# Fitting a minibinder to an insect fatty acid-binding protein

A phenylalanine sits on a loop of insect muscle fatty acid-binding protein, between a group of hydrophobic helix residues and a strand with backbone available for pairing. This protein is our target, and the starting design, a 68-residue minibinder, touches all three features.

Target sequence: MVALKDVYGIKYKLDKSENFDEFMKAIGVGMIARKMGNTVSPVVELTEDGGTYTLKSSSTFKDTELVFKLGEEFEEETPDGRKVKSLITLDGDNKLIHVQKGDKESKIVREFTPDEVKMTLTVDDIVCTRIYKKVE

Starting binder: MSLREEVMKVLEEYSPIFDGVEKRGSYKVNKVISPEIREKMMKKIDENKGANEEEIIDAMAEILKKNQ

Modelled complex:
Amino acid sequence: MVALKDVYGIKYKLDKSENFDEFMKAIGVGMIARKMGNTVSPVVELTEDGGTYTLKSSSTFKDTELVFKLGEEFEEETPDGRKVKSLITLDGDNKLIHVQKGDKESKIVREFTPDEVKMTLTVDDIVCTRIYKKVE
Amino acid sequence: MSLREEVMKVLEEYSPIFDGVEKRGSYKVNKVISPEIREKMMKKIDENKGANEEEIIDAMAEILKKNQ
């Protein structure tokens, strides 16, 4: 059984993406930002220290760092500039459930294994899947 | 709003002017877009006056991809 502690510090690069343009459009991201987001292949990394998690994403378009504690609601500004209230919880041993509440509710499920991260983004009736593979 | 102004707006929203909000513990944007990449994008727009906007936007996205 894989646990989050087994994946701390591993870097994963985006390998496959389906329906990301539709997802971004549904949450109100403009055309130029959508084109940039659809083009880049970010590298992501999860780390933990003292119950505080850091989720990093880097690319030529955008570098982001999300710092959070499980079960504690926080405010974030999404990469497209929206302010939302977010909650991140752990489902089972290796899934982070990230709910963002703004004008619309969106959900990001990140399932971590040593070899990949499966990211499932939902809003309205749209399901976006993004697969990141471990960088060697 | 012109294409040039739209691109500038997207780049400015991504700028690291939010350094002071990182203590709120929720979200931090540390993006420093390379001045070279920004300049390449603006030059591409200026060189292609009258071209189809979609083609210009595609070329700018290619600049991002090429510099990954």

Every structure and binding effect here comes from computation, not from experiment. Each design adds one mutation to the best design so far, and only improvements carry forward.

## The binder's tail and pairing strand

Next to the starting design, the variant taking binder Gln68 to Met is predicted to bind worse. This terminal glutamine rests on target Val40 and Thr60 and hydrogen-bonds to the backbone of Ser41. Methionine's side chain cannot make that bond, a plausible cost, though the variant's position on the target is uncertain.

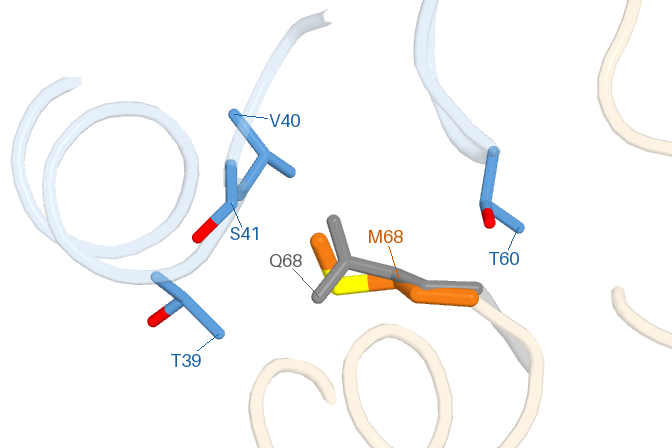
Binder Gln68 to Met, with the old side chain gray, the new one orange, and target Val40, Ser41 and Thr60 blue. Throughout, dashed lines are the polar contacts of just the one model drawn; the text counts only contacts that most of the models share.

When we change binder Lys31 to Glu, binding should weaken. The lysine sits in the binder's strand and grazes target Ser59, Lys62 and Asp63. A negative charge near Asp63 may be unwelcome, but there is no reliable model of this complex to check.

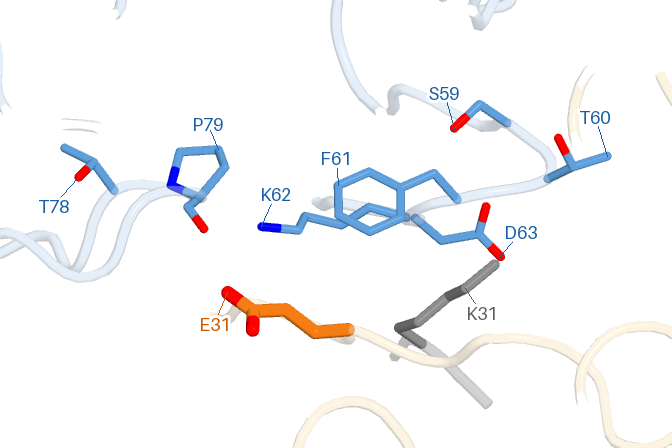
Binder Lys31 to Glu, beside target Ser59, Lys62 and Asp63.

Taken on its own, binder Lys31 to Trp also appears to lower predicted binding, and its geometry is again unresolved. Since both an acid and a neutral aromatic fare worse, charge repulsion cannot be the whole story. Lysine's flexibility or positive charge may suit this spot, and it stays.

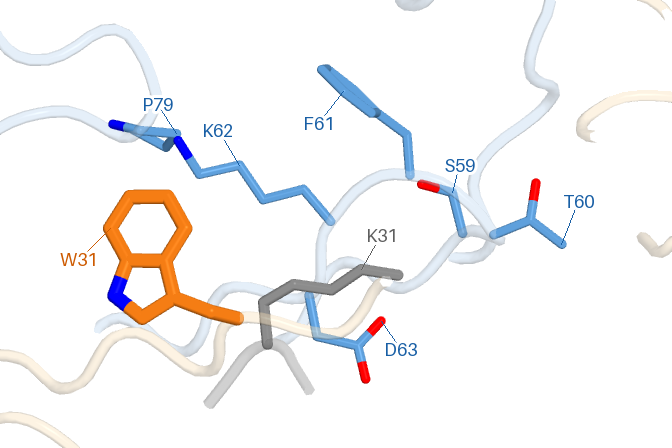
Binder Lys31 to Trp, beside target Ser59, Lys62 and Asp63.

## The loops flanking the strand

Compared with the starting design, binder Tyr27 to Ser is judged about equivalent in modelled binding. The tyrosine spreads over target Thr64, Leu66 and Glu76 through Pro79. Serine keeps Glu76 and hydrogen-bonds to the backbone of Glu77, while binder Ser26 leaves target Phe74. The new bond may offset the lost packing. Tyr27 stays.

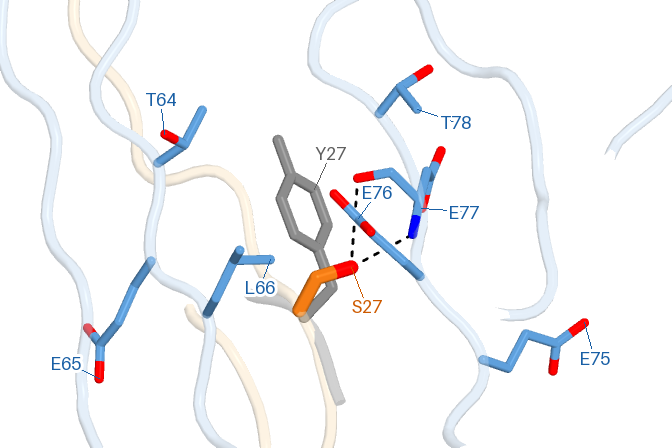
Binder Tyr27 to Ser, with target Thr64, Leu66, Glu76 and Glu77.

Binder Glu22 to Phe is a large predicted improvement. The glutamate has no lasting partner, whereas the phenylalanine lies against target Gln100, perhaps because an uncharged ring is easier to bury. The whole binder also shifts: its Glu12 and Tyr14 gain backbone hydrogen bonds to target Lys62, and its Tyr14 meets target Ala33, while its Tyr27 releases target Glu77 and Pro79. This becomes the best design so far.

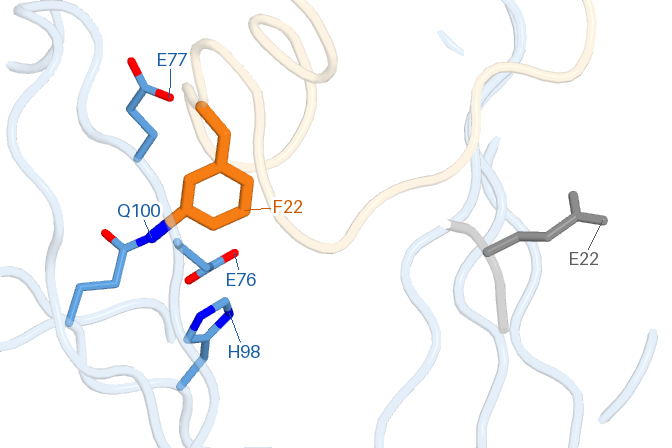
Binder Glu22 to Phe, with the old binder laid onto the new pose, near target Glu76, Glu77, His98 and Gln100.

Against that design, binder Val32 to Pro is expected to bind better. Either residue only brushes target Phe61 and Lys62. Elsewhere, binder Leu11 meets target Met36, binder Leu64 meets target Phe61, and binder Glu54 forms a salt bridge with target Lys35. Proline restricts the backbone, so it may help by setting the loop's shape. Pro32 carries forward alongside Phe22.

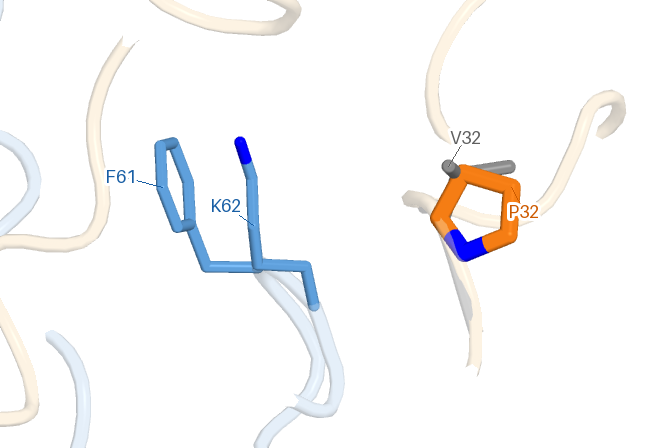
Binder Val32 to Pro, beside target Phe61 and Lys62.

## The helical face

With binder Val10 changed to Ile, binding should stay about the same. Both side chains reach from the first helix to target Ile32, Ala33 and Phe61, so the extra carbon finds no new partner. Some surrounding contacts change, including loss of the binder's Glu54 salt bridge. Val10 is retained.

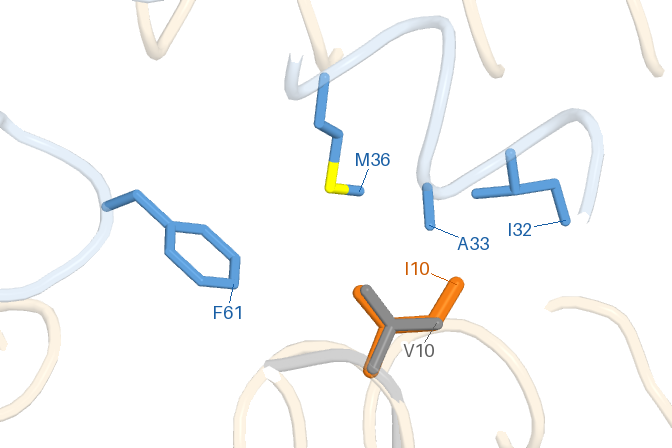
Binder Val10 to Ile, with target Ile32, Ala33, Met36 and Phe61.

By itself, binder Val7 to Phe appears neutral for predicted binding. The ring leans on target Ile32 just as valine does. Binder Leu3 joins it there, but other contacts lapse, including binder Leu11 with target Met36. It looks like an even trade, and Val7 stays.

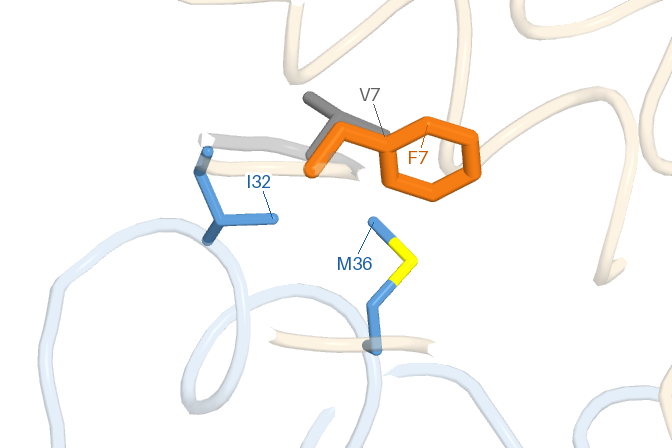
Binder Val7 to Phe, beside target Ile32 and Met36.

Weighed against the best design so far, binder Ala61 to Tyr is predicted to bind far worse. This alanine in the third helix sits against target Thr39. A bulky ring probably has no room there, although the variant cannot be placed with confidence.

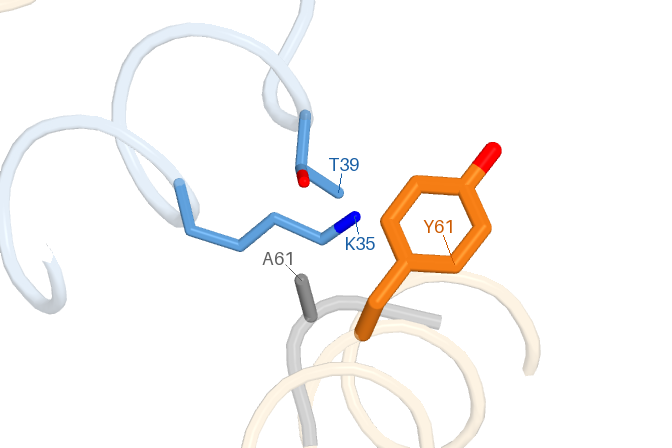
Binder Ala61 to Tyr, beside target Lys35 and Thr39.

## Along the strand and its loops

For binder Ile33 to Tyr, the prediction is a large impairment. The isoleucine's backbone hydrogen-bonds to that of target Phe61, while tyrosine only skims Phe61 and Lys62. Binder Leu11 and Met41 also lose target Met36, and binder Ile37 loses target Thr60. The larger side chain may pull the loop out of alignment.

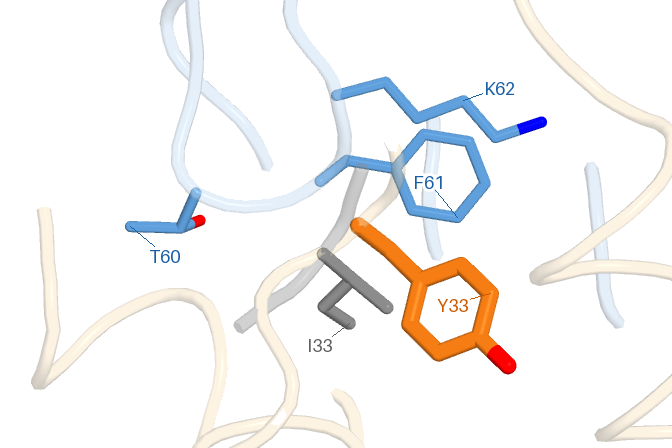
Binder Ile33 to Tyr, with target Thr60, Phe61 and Lys62.

Next to the best design so far, binder Val21 to Ala is modelled as binding about equally well. Packing against target Val29 gives way to glancing contact with target Met24, Val29 and Pro79. Binder Tyr14 picks up target Val29, which may compensate. The mutation is not kept.

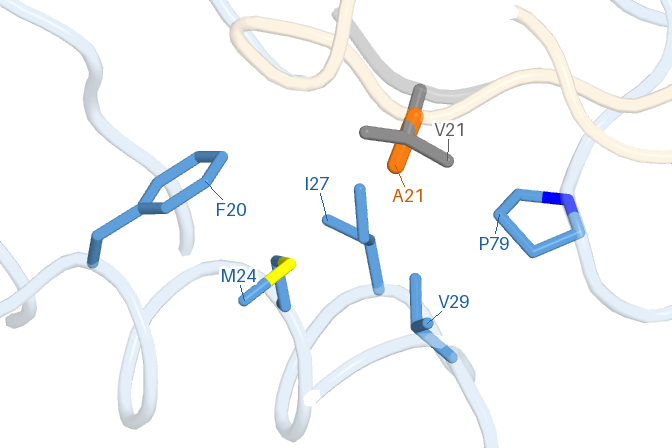
Binder Val21 to Ala, with target Phe20, Met24, Val29 and Pro79.

When the binder's own Val29 goes to Ser, binding should weaken. Valine lightly touches target Lys62, Asp63 and Thr64, and serine adds a hydrogen bond to the Asp63 backbone. However, binder Tyr14 loses its bond to target Lys62 and binder Leu11 leaves target Met36. Such losses may outweigh the gains here and elsewhere.

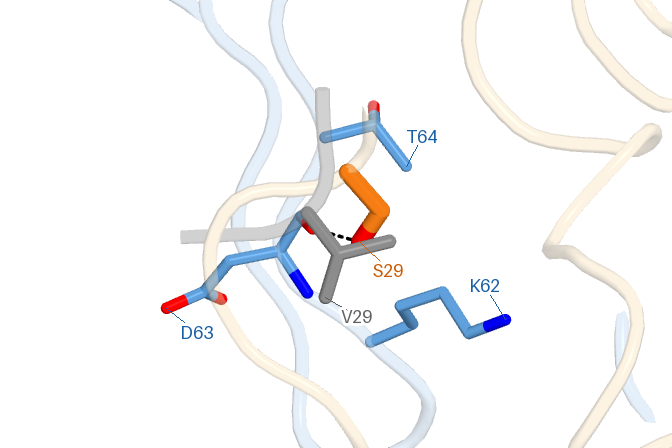
Binder Val29 to Ser, beside target Lys62, Asp63 and Thr64.

Taken alone, binder Asn30 to Ile looks neutral for computed binding. Isoleucine gives up a hydrogen bond to target Glu65 and adds packing against Thr64, while the backbone pairing with Asp63 survives. That pairing may matter more than the side chain. Asn30 remains.

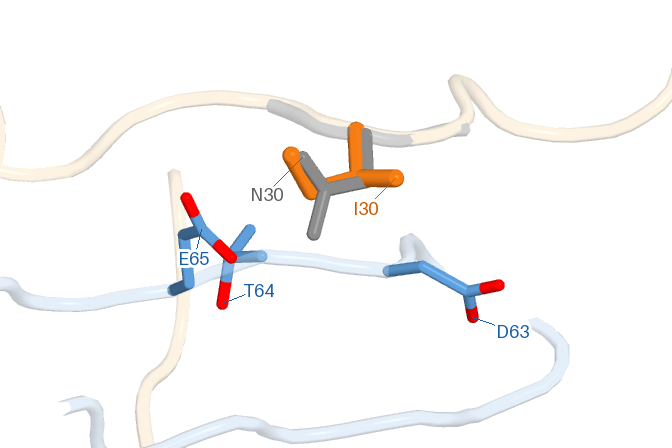
Binder Asn30 to Ile, beside target Asp63, Thr64 and Glu65.

Set against the best design so far, the reversal of binder Phe22 to Glu is judged worse in predicted binding. The ring at this stage contacts target Glu77, Thr78, Pro79 and Gln100, and glutamate holds on to none of them. The binder shifts and its Leu11 loses target Met36 and Phe61, supporting the idea that Phe22 helps set the overall fit.

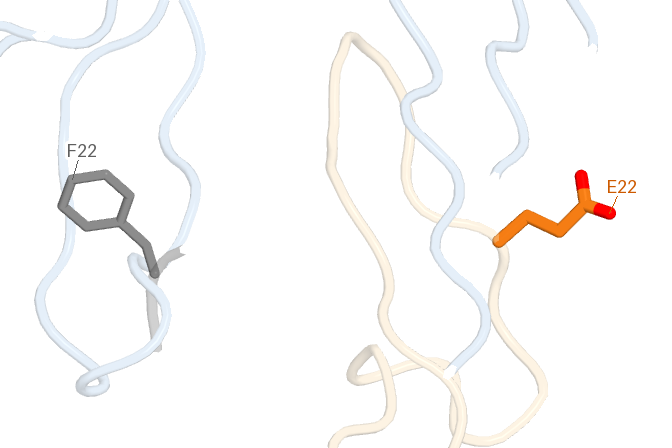
Binder Phe22 to Glu, with the old binder laid onto the new pose and no target residue near enough to draw.

## Around the target's helix and Phe61 loop

Binder Ala61 to Gln brings a large predicted loss. Glutamine keeps the contact with target Thr39 and adds hydrogen bonds to it and to the Lys35 backbone. Yet binder Ile37 and Met41 lose their packing, and binder Glu54 its salt bridge. As with tyrosine, extra bulk may wedge the surfaces apart.

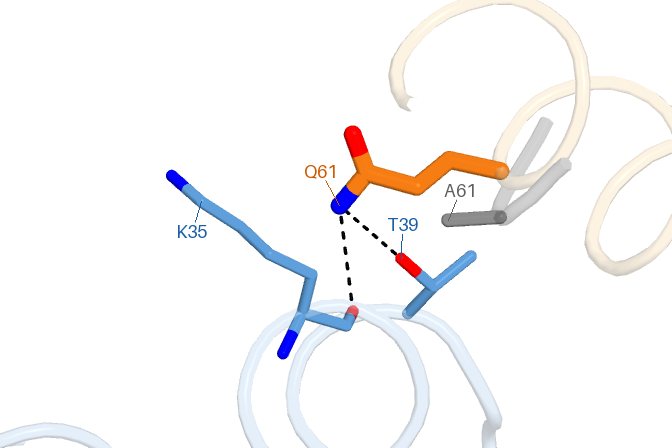
Binder Ala61 to Gln, beside target Lys35 and Thr39.

Relative to the best design so far, binder Leu11 to Phe is expected to bind about as well. It keeps target Phe61 and the backbone hydrogen bond to Lys62, but drops Met36. New contacts, from binder Asp19 to target Arg110 and binder Phe22 to target Ile27, may balance this. Leu11 stays.

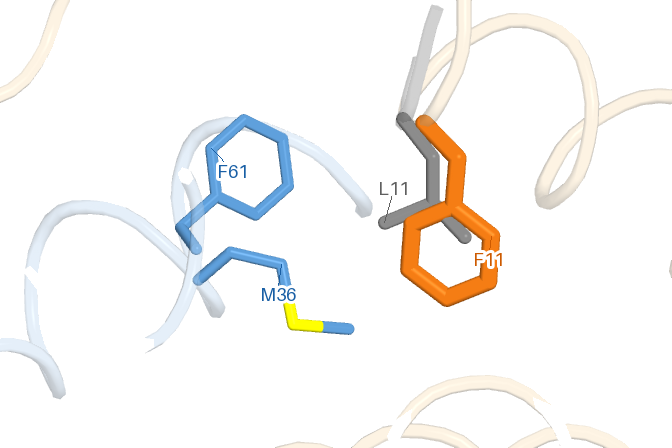
Binder Leu11 to Phe, with target Met36 and Phe61.

Changing binder Val29 to Met should loosen binding. Methionine makes fuller contact with target Lys62, but binder Leu11 leaves target Met36, as it does with serine here. Valine's branched side chain favors strand geometry, which both replacements may support less well.

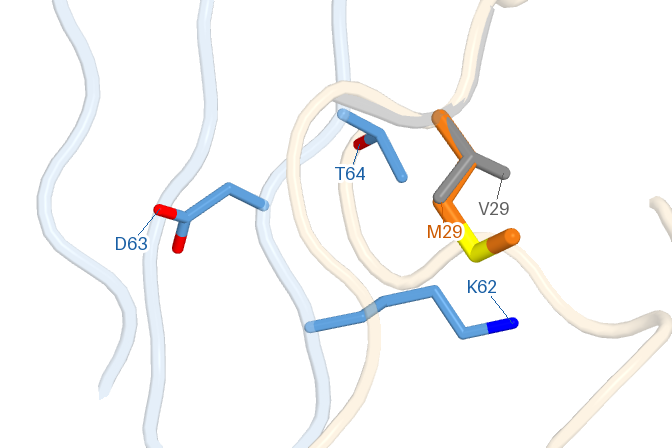
Binder Val29 to Met, beside target Lys62, Asp63 and Thr64.

On its own, binder Met60 to Leu appears to favor predicted binding. This third-helix methionine has no consistent target contact, and leucine only just reaches target Met36, while binder Tyr14 gains target Val29. These small changes do not clearly explain the improvement. Leu60 is kept.

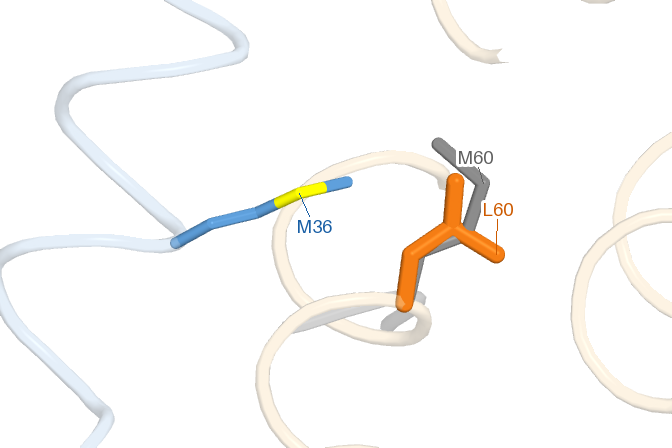
Binder Met60 to Leu, beside target Met36.

## The whole interface

The best design overall combines Glu22 to Phe, Val32 to Pro and Met60 to Leu. It is predicted to bind far better than the start, with a confidently modelled interface.

Final binder: MSLREEVMKVLEEYSPIFDGVFKRGSYKVNKPISPEIREKMMKKIDENKGANEEEIIDALAEILKKNQ

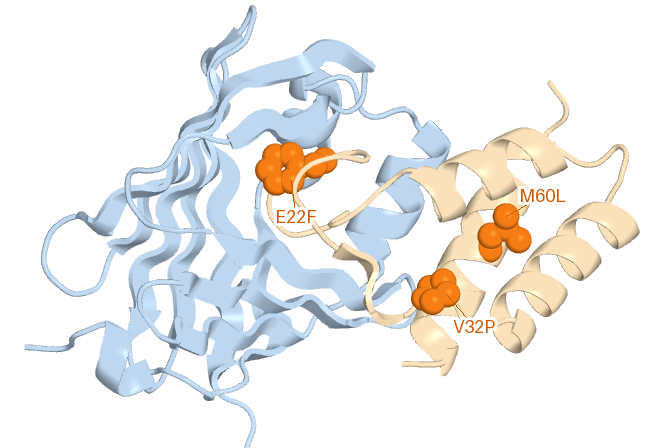
The final complex, with the target pale blue, the binder pale orange and side chains that differ from the start as orange spheres.

The predictions favor a hydrophobic face, built from binder Val7, Val10, Leu11, Tyr14, Ile57 and Leu64, over target Ile32, Ala33, Met36 and Phe61. At its edge, binder Glu54 and Asp58 pair with target Lys35. Binder residues 28, 30 and 31 add backbone hydrogen bonds to target Asp63 and Glu65.

Within that framework, the modelled binder does best with an aromatic ring rather than an acid at 22, proline at 32 and leucine at 60. It also prefers branched side chains at 29 and 33, lysine at 31 and a hydrogen-bonding glutamine at 68. Larger hydrophobic residues at 7, 10 and 11 bring no clear benefit. Above all, the predictions argue against tyrosine at 33 and against replacing the small Ala61 with a bulky residue, even one that adds hydrogen bonds.